# Designing a nanobody against a TF-B3 domain-containing protein

Target, a TF-B3 domain-containing protein from Poaceae: MFDKVVTPSDVGKLNRLVIPKQHAEKYFPLDATANEKGLLLSFEDRTGKLWRFRYSYWNSSQSYVMTKGWSRFVKEKRLDAGDTVSFCRGAAEATRDRLFIDWKRRADL

Starting nanobody, numbered sequentially along the chain: EVQLVESGGGLVEAGGSLRLSCVASGLTDELNSMAWFRQVPGQEREFVSHIRFLNGKTYYADSVKGRFTISRDNAKNAMYLQMNELKPDDTAVYYCAAREILSFRPMRPSDADFWGQGTQVTVSS

Here is the predicted structure of the unmutated complex.
Amino acid sequence: MFDKVVTPSDVGKLNRLVIPKQHAEKYFPLDATANEKGLLLSFEDRTGKLWRFRYSYWNSSQSYVMTKGWSRFVKEKRLDAGDTVSFCRGAAEATRDRLFIDWKRRADL
Amino acid sequence: EVQLVESGGGLVEAGGSLRLSCVASGLTDELNSMAWFRQVPGQEREFVSHIRFLNGKTYYADSVKGRFTISRDNAKNAMYLQMNELKPDDTAVYYCAAREILSFRPMRPSDADFWGQGTQVTVSS
């Protein structure tokens, strides 16, 4: 679906990932009025572990964010600023409703 | 755990209207979709309508399009089915269903994680 290069704020003390507005509105179009507290979305990593994040729209910053659970993902995968996270939907019939998360280390010296 | 309780069924004359309610309780913020199914004795459950919580997108079986409207009240953790222009063929037990993961298609019975007990709708000619 899309990738994001995580920022220092995404892996820092704010405990949230900002989803770029263009991607959020294209792939996770949230009706924020009907979902004032957001929704829990489940993502599977390459080992089969499920990660649940609360997906919300924050009016104060006018941004879409993943919160609840994000900091655990950062800690477990040891994400740093400059690393890439990837969000995908299953392509096969059996996985068509399943969401996936992956990551890769920044490619520098 | 999620519990689903349907209400609003009853007896109505053909051409009449009913409004079904399904109230969800428990860990409801884990739900991403809800749907209505119906069943006539001796037959399998038939898809009626589905609502995706993420963006409010709705789906309807062809047999009910234009007559039935699914809606949701997140503050009350409730889903509704407004049924207008009812026909004798709409007679069935109506079931509320819910799914924890996001559905990109109308829910099948096998996709549902939770079911209600059902409410009888009877349409007399």

All structures and mutation effects here are computational predictions, not measurements.

## The binder's three CDR loops

What happens with N to M at position 32 in CDR1, together with L to N at position 102 in CDR3? Predicted affinity is far lower than for the starting design, our baseline. Binder N32 originally hydrogen-bonds to the backbone of target L40, while binder L102 grazes target D97. Methionine is poorly suited to that bond, but the mutant cannot be placed reliably on the target, and either mutation could be responsible.

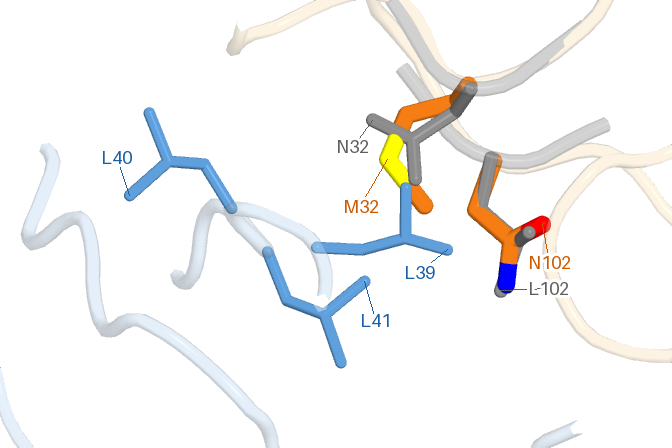
N to M at position 32 and L to N at position 102 are overlaid on the baseline pose, with old side chains gray, new ones orange and target L39, L40 and L41 blue. Throughout, dashed lines are the polar contacts of just the one model drawn; the text follows the consensus of the predictions, so the two can differ.

How does L to N at position 54 in CDR2 fare alongside L to V at position 102? This mutant is expected to be a much weaker binder. Binder L54 normally nestles among target F28, P29, L30, L39 and Y55, and shares a backbone hydrogen bond with target D31. A polar amide probably suits this hydrophobic patch poorly, although the mutant's placement is uncertain and the valine may also contribute.

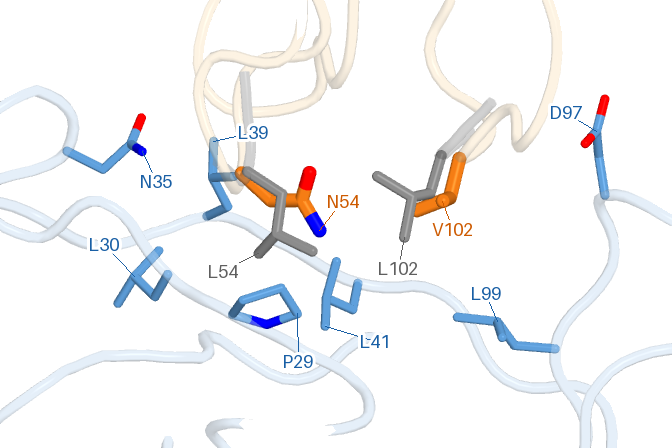
L to N at position 54 and L to V at position 102 are overlaid on the baseline pose near target P29, L30, L39 and L41.

What does E to P at position 100 do in CDR3? Predicted affinity decreases sharply, and no dependable binding geometry emerges. Binder E100 only brushes target R52, so that contact explains little. Proline restricts the backbone and may distort the loop.

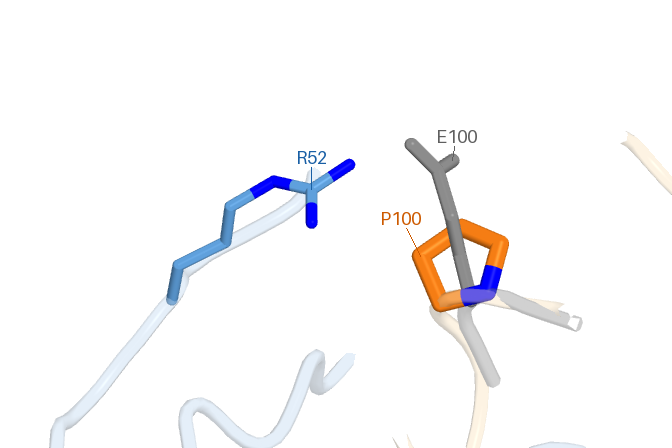
E to P at position 100 is shown beside target R52.

What if CDR1 takes both D to S at position 29 and N to T at position 32? The pair is expected to reduce affinity greatly. Serine lacks the charge behind binder D29's salt bridge to target R54, and threonine may not reach the target L40 backbone as binder N32 does. With no reliable model of the complex, both explanations remain tentative.

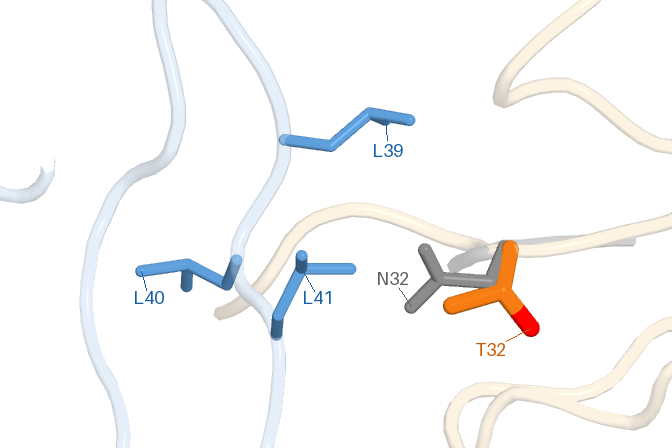
N to T at position 32 is superimposed on the baseline pose beside target L39, L40 and L41.

How about E to F at position 30 in CDR1, with F to L at position 104 in CDR3? Predicted affinity is much lower, and the mutant's position on the target is unresolved. In the baseline, binder E30 forms a salt bridge with target R52. Binder F104 rests against target R89, D97 and L99, with a backbone hydrogen bond to that same D97. Losing the charge, the ring at 104 or both could account for the drop.

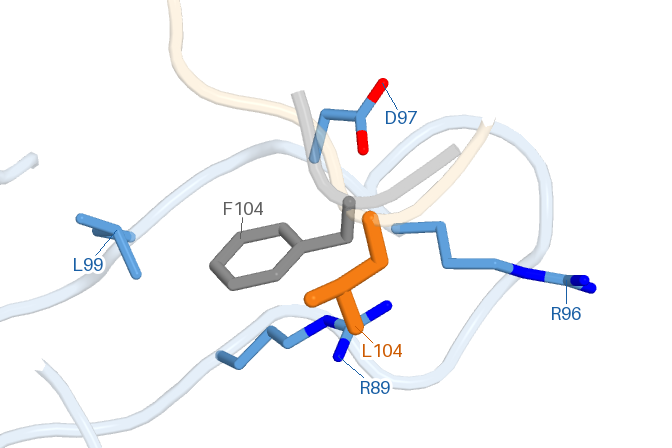
F to L at position 104 is overlaid on the baseline pose among target R89, R96, D97 and L99.

What follows from E to R at position 100? Predicted affinity increases, and this mutant becomes the baseline. The contacts do not explain the gain: binder R100 puts a positive charge near the positive target R52, which the glutamate only brushed. Binder E30 also trades its salt bridge with that target arginine for a packing contact.

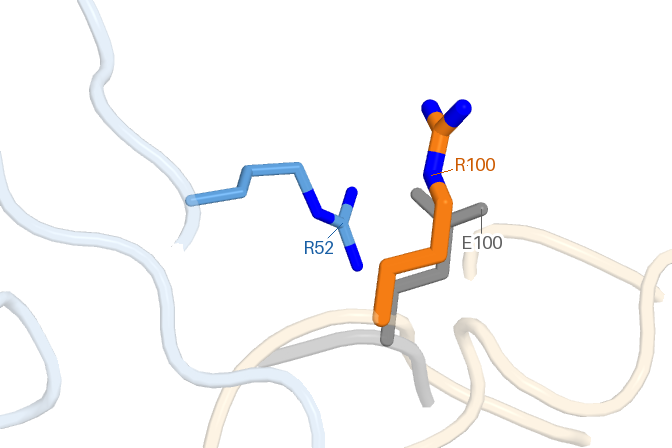
E to R at position 100 is shown next to target R52.

## Hydrophobic patches and their charged neighbours

With R100 in place, what does L to F at position 54 do? It is expected to reduce affinity greatly, leaving no trustworthy pose. The binder's leucine sits against target F28, P29, L30, L39 and Y55, and its backbone hydrogen-bonds to target D31 and N35. Phenylalanine is also hydrophobic, so the result suggests that size and shape matter in this patch.

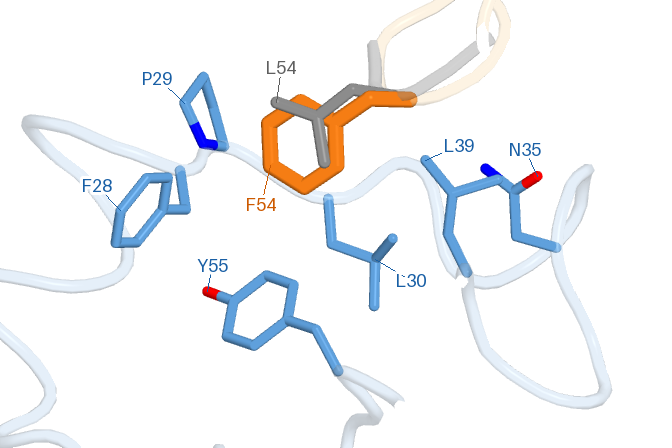
L to F at position 54 is overlaid on the baseline pose among target F28, P29, L30, L39 and Y55.

How does the binder respond to D to E at position 29? Predicted affinity is essentially unchanged, and the baseline keeps D29. The longer glutamate retains the salt bridge to target R54 and adds one to target K68. The extra pairing brings no clear benefit, perhaps because water competes well for these charges.

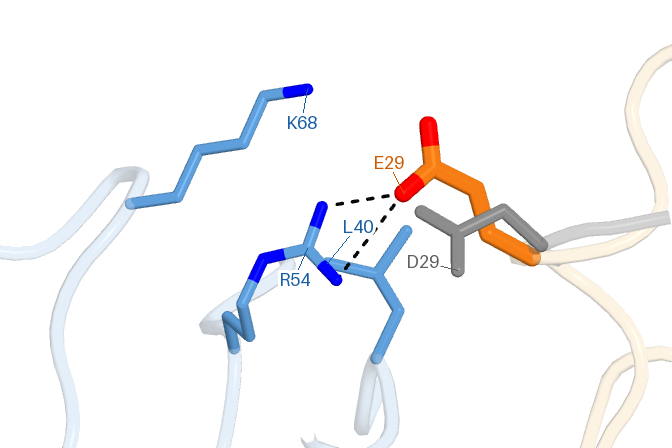
D to E at position 29 is shown with target L40, R54 and K68.

What comes of L to Y at position 102? The mutant is expected to be a far weaker binder. In the current baseline, binder L102 lies against target L41, a contact between two aliphatic side chains. Tyrosine may be too bulky or too polar for that space, though its own contacts cannot be assigned with confidence.

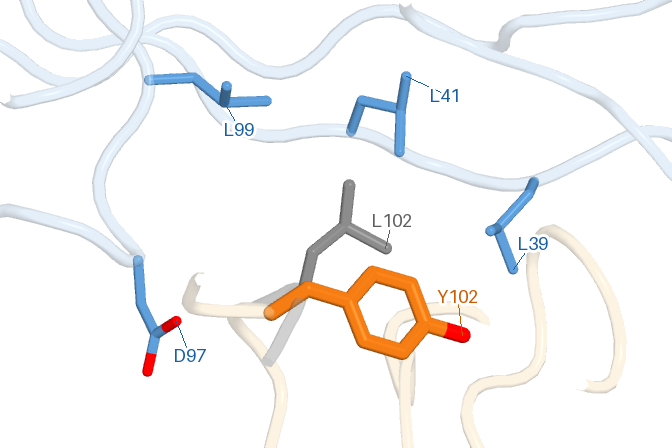
L to Y at position 102 is superimposed on the baseline pose near target L39, L41, D97 and L99.

What does F to L at position 104 do on its own? Predicted affinity decreases steeply, so this mutation is damaging even when binder E30 is left intact. The mutant has no well-defined placement. Leucine presumably cannot cover target R89, D97 and L99 as the broad, flat phenylalanine ring does.

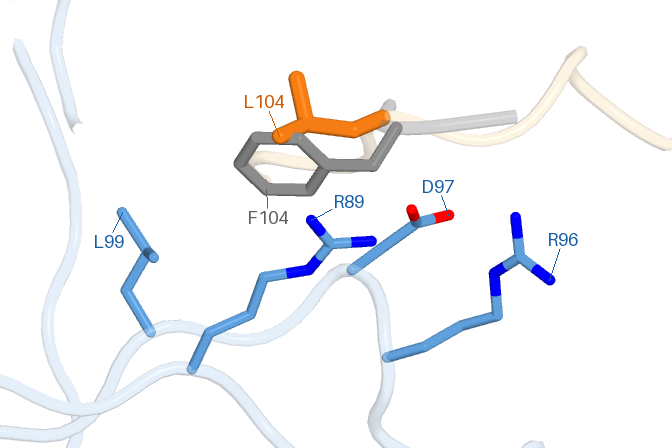
F to L at position 104 is laid onto the baseline pose beside target R89, R96, D97 and L99.

What about L to P at position 31 in CDR1, combined with F to Y at position 104? Predicted affinity is far lower, and the modelled complex is unreliable. Binder L31 makes only glancing contact with target L39, but proline could bend CDR1. Tyrosine keeps the ring that meets target R89, D97 and L99, while adding a hydroxyl that may not fit. The two effects cannot be separated.

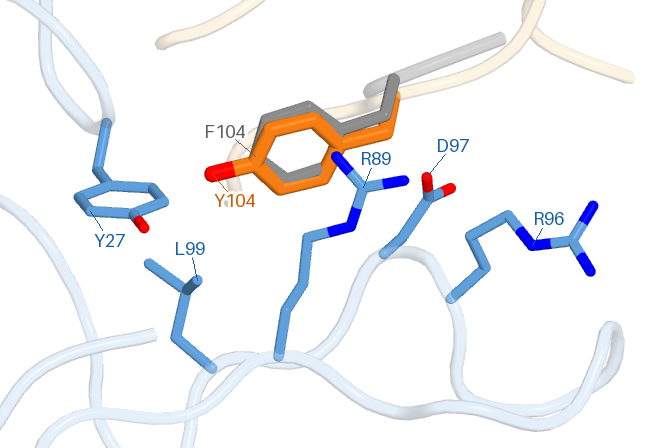
F to Y at position 104 is shown with target Y27, R89, R96, D97 and L99.

How do D to I at position 29 and N to D at position 55 in CDR2 fare together? They are expected to enhance affinity, and both join R100 in the baseline. Binder I29 gives up the salt bridge to target R54 and instead leans on target K37 and L40, whose hydrocarbon portions plausibly suit isoleucine. Binder D55 rests on target P29, as the asparagine does.

Elsewhere, binder R72 gains a hydrogen bond to the target A34 backbone, binder R100 a backbone hydrogen bond to target R52, and binder R105 a salt bridge to target D97. This comparison cannot credit either mutation alone.

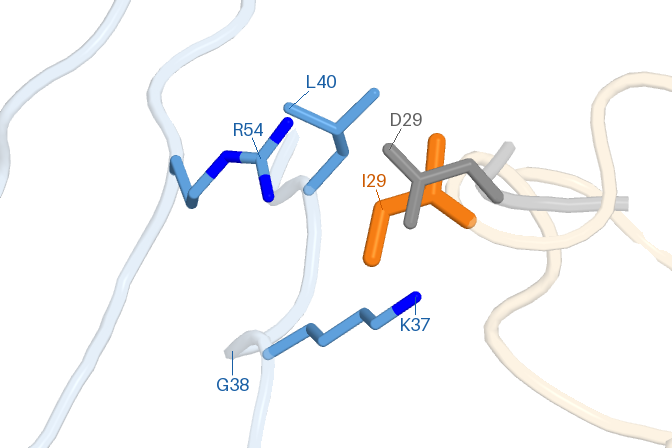
D to I at position 29 is shown with target K37, G38, L40 and R54.

## The CDR2 and CDR3 surfaces

What is the effect of F to N at position 53 in CDR2? Predicted affinity is much lower than for the new baseline. Binder F53 presses against target L39 and makes a backbone hydrogen bond to target N35. Asparagine could in principle keep the backbone bond, so lost hydrophobic packing is the likelier cause, although the mutant's geometry is uncertain.

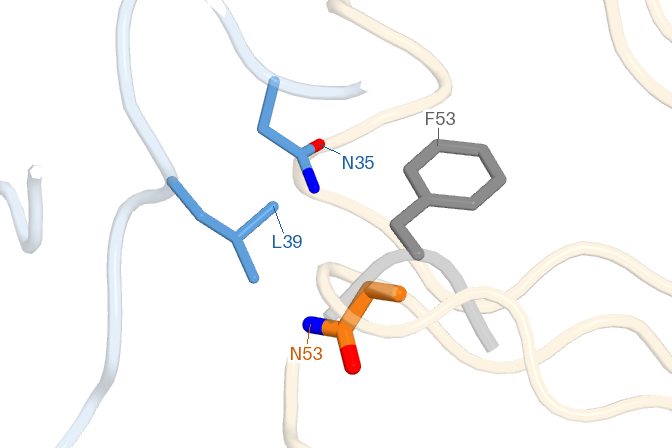
F to N at position 53 is overlaid on the baseline pose near target N35 and L39.

How does L to V at position 102 fare alone? This mutant is expected to be a much weaker binder. Where leucine sits snugly against target L41, the shorter valine only skims target L41 and D97. The bonds just gained by binder R72, R100 and R105 also disappear. Taken with the tyrosine result, this suggests a site that needs leucine's reach without extra bulk.

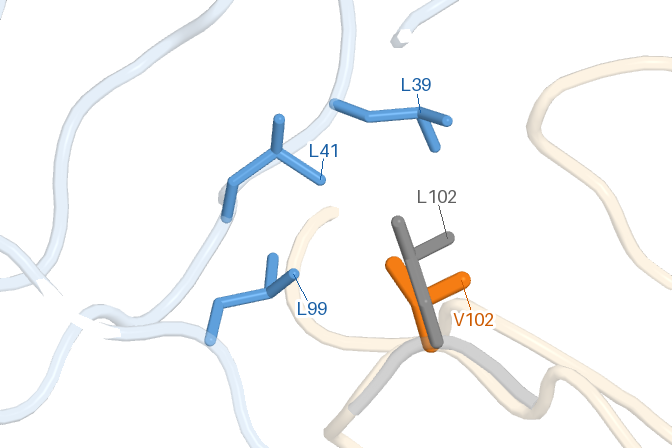
L to V at position 102 is shown with target L39, L41 and L99.

What if L to F at position 54 accompanies R to Y at position 100? Predicted affinity decreases greatly, with no convincing arrangement of the two proteins. In the baseline, binder L54 occupies the patch around target L30, and binder R100 makes a backbone hydrogen bond to target R52 despite their like charges. The mutation at 54 is already harmful alone, so this mutant says little about tyrosine at 100.

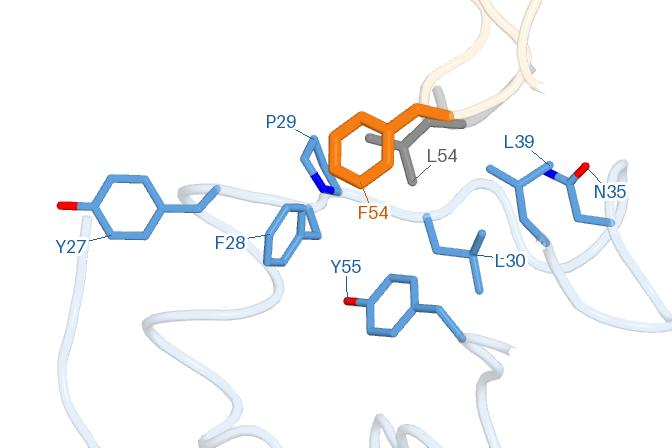
L to F at position 54 is superimposed on the baseline pose among target Y27, F28, P29, L30, L39 and Y55.

What happens when CDR3 takes S to G at position 103 and R to Y at position 105? The pair is expected to reduce affinity sharply, and the binding mode becomes unclear. Binder S103 scarcely meets target D97. Binder R105, though close to the positive target R96, forms salt bridges with target E93 and D97 and hydrogen-bonds to that E93's backbone. Removing its charge may be costly, and glycine may also loosen the loop.

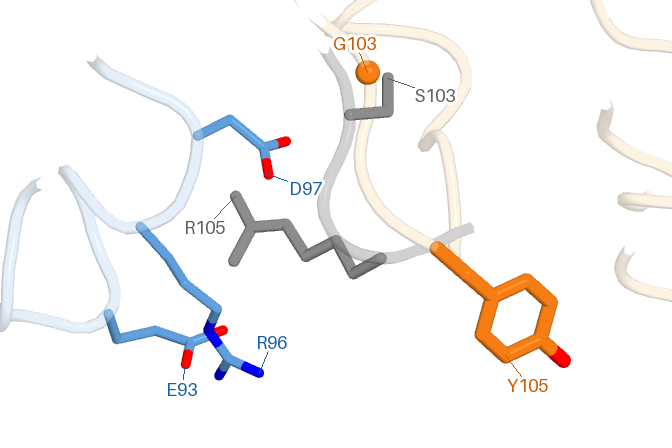
S to G at position 103 and R to Y at position 105 are overlaid on the baseline pose near target E93, R96 and D97.

## CDR1 beside target L40 and R52

What does I to T at position 29 do? Predicted affinity is lower. Binder I29 lies against target K37 and L40, whereas threonine only grazes the latter. The backbone hydrogen bond from binder R100 to target R52 is lost, as is the salt bridge from binder R105 to target D97. Threonine is branched like isoleucine, but probably offers too little hydrophobic surface.

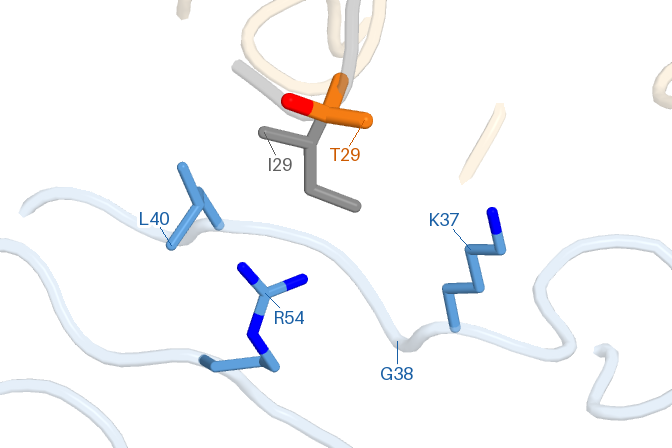
I to T at position 29 is shown with target K37, G38, L40 and R54.

And I to G at position 29? Predicted affinity is far lower than the baseline's. With no side chain, only a faint contact with target L40 remains. Binder E30 and R100 lose their backbone hydrogen bonds to target R52, and binder R72 loses its bond to the target A34 backbone. Isoleucine's packing may therefore help steady the wider interface.

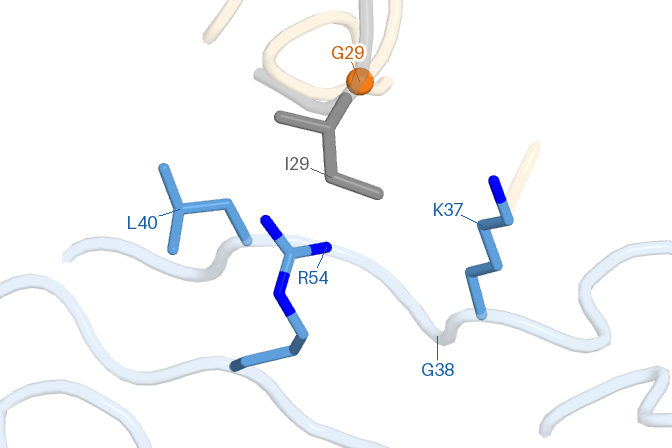
I to G at position 29 is shown beside target K37, G38, L40 and R54.

What results from E to N at position 30? The mutant is expected to be a far weaker binder, and it cannot be positioned reliably. In this baseline, binder E30 engages target R52 through both a salt bridge and a backbone hydrogen bond. Asparagine is shorter and neutral, so lost reach, lost charge or both may explain the result.

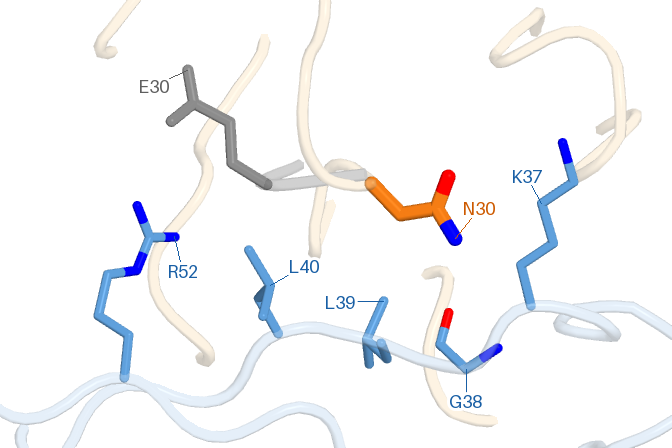
E to N at position 30 is overlaid on the baseline pose near target K37, L39, L40 and R52.

## The interface as a whole

The best design carries D to I at position 29, N to D at position 55 and E to R at position 100. Its predicted affinity is much higher than the starting design's, and its interface is modelled with moderate confidence.

Its sequence is: EVQLVESGGGLVEAGGSLRLSCVASGLTIELNSMAWFRQVPGQEREFVSHIRFLDGKTYYADSVKGRFTISRDNAKNAMYLQMNELKPDDTAVYYCAARRILSFRPMRPSDADFWGQGTQVTVSS

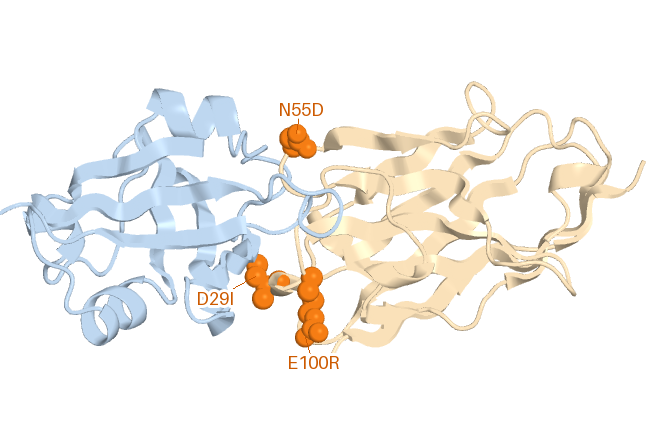
The whole final complex is shown with the target pale blue, the binder pale orange and the side chains that differ from the start as orange spheres.

The predictions favor hydrophobic side chains of closely matched size. On the binder, these are I29 against target K37 and L40, F53 against target L39, L54 in the patch around target L30 and Y55, L102 against target L41, and F104 across target R89, D97 and L99.

Around them, the predictions favor an acidic binder E30 facing target R52 and, less certainly, a basic binder R105 facing target E93 and D97. Arginine is preferred to glutamate at binder position 100 for unclear reasons, while binder D55 is never tested alone. The modelled interface also keeps hydrogen bonds from binder N32 and framework residues R72 and N74, plus a salt bridge from binder R99 to target D97, though their individual value is unknown.

For higher predicted affinity, avoid trimming the binder's side chains at 29, 53, 102 or 104, placing aromatic rings at 54 or 102, replacing the acid at 30, or putting proline at 100.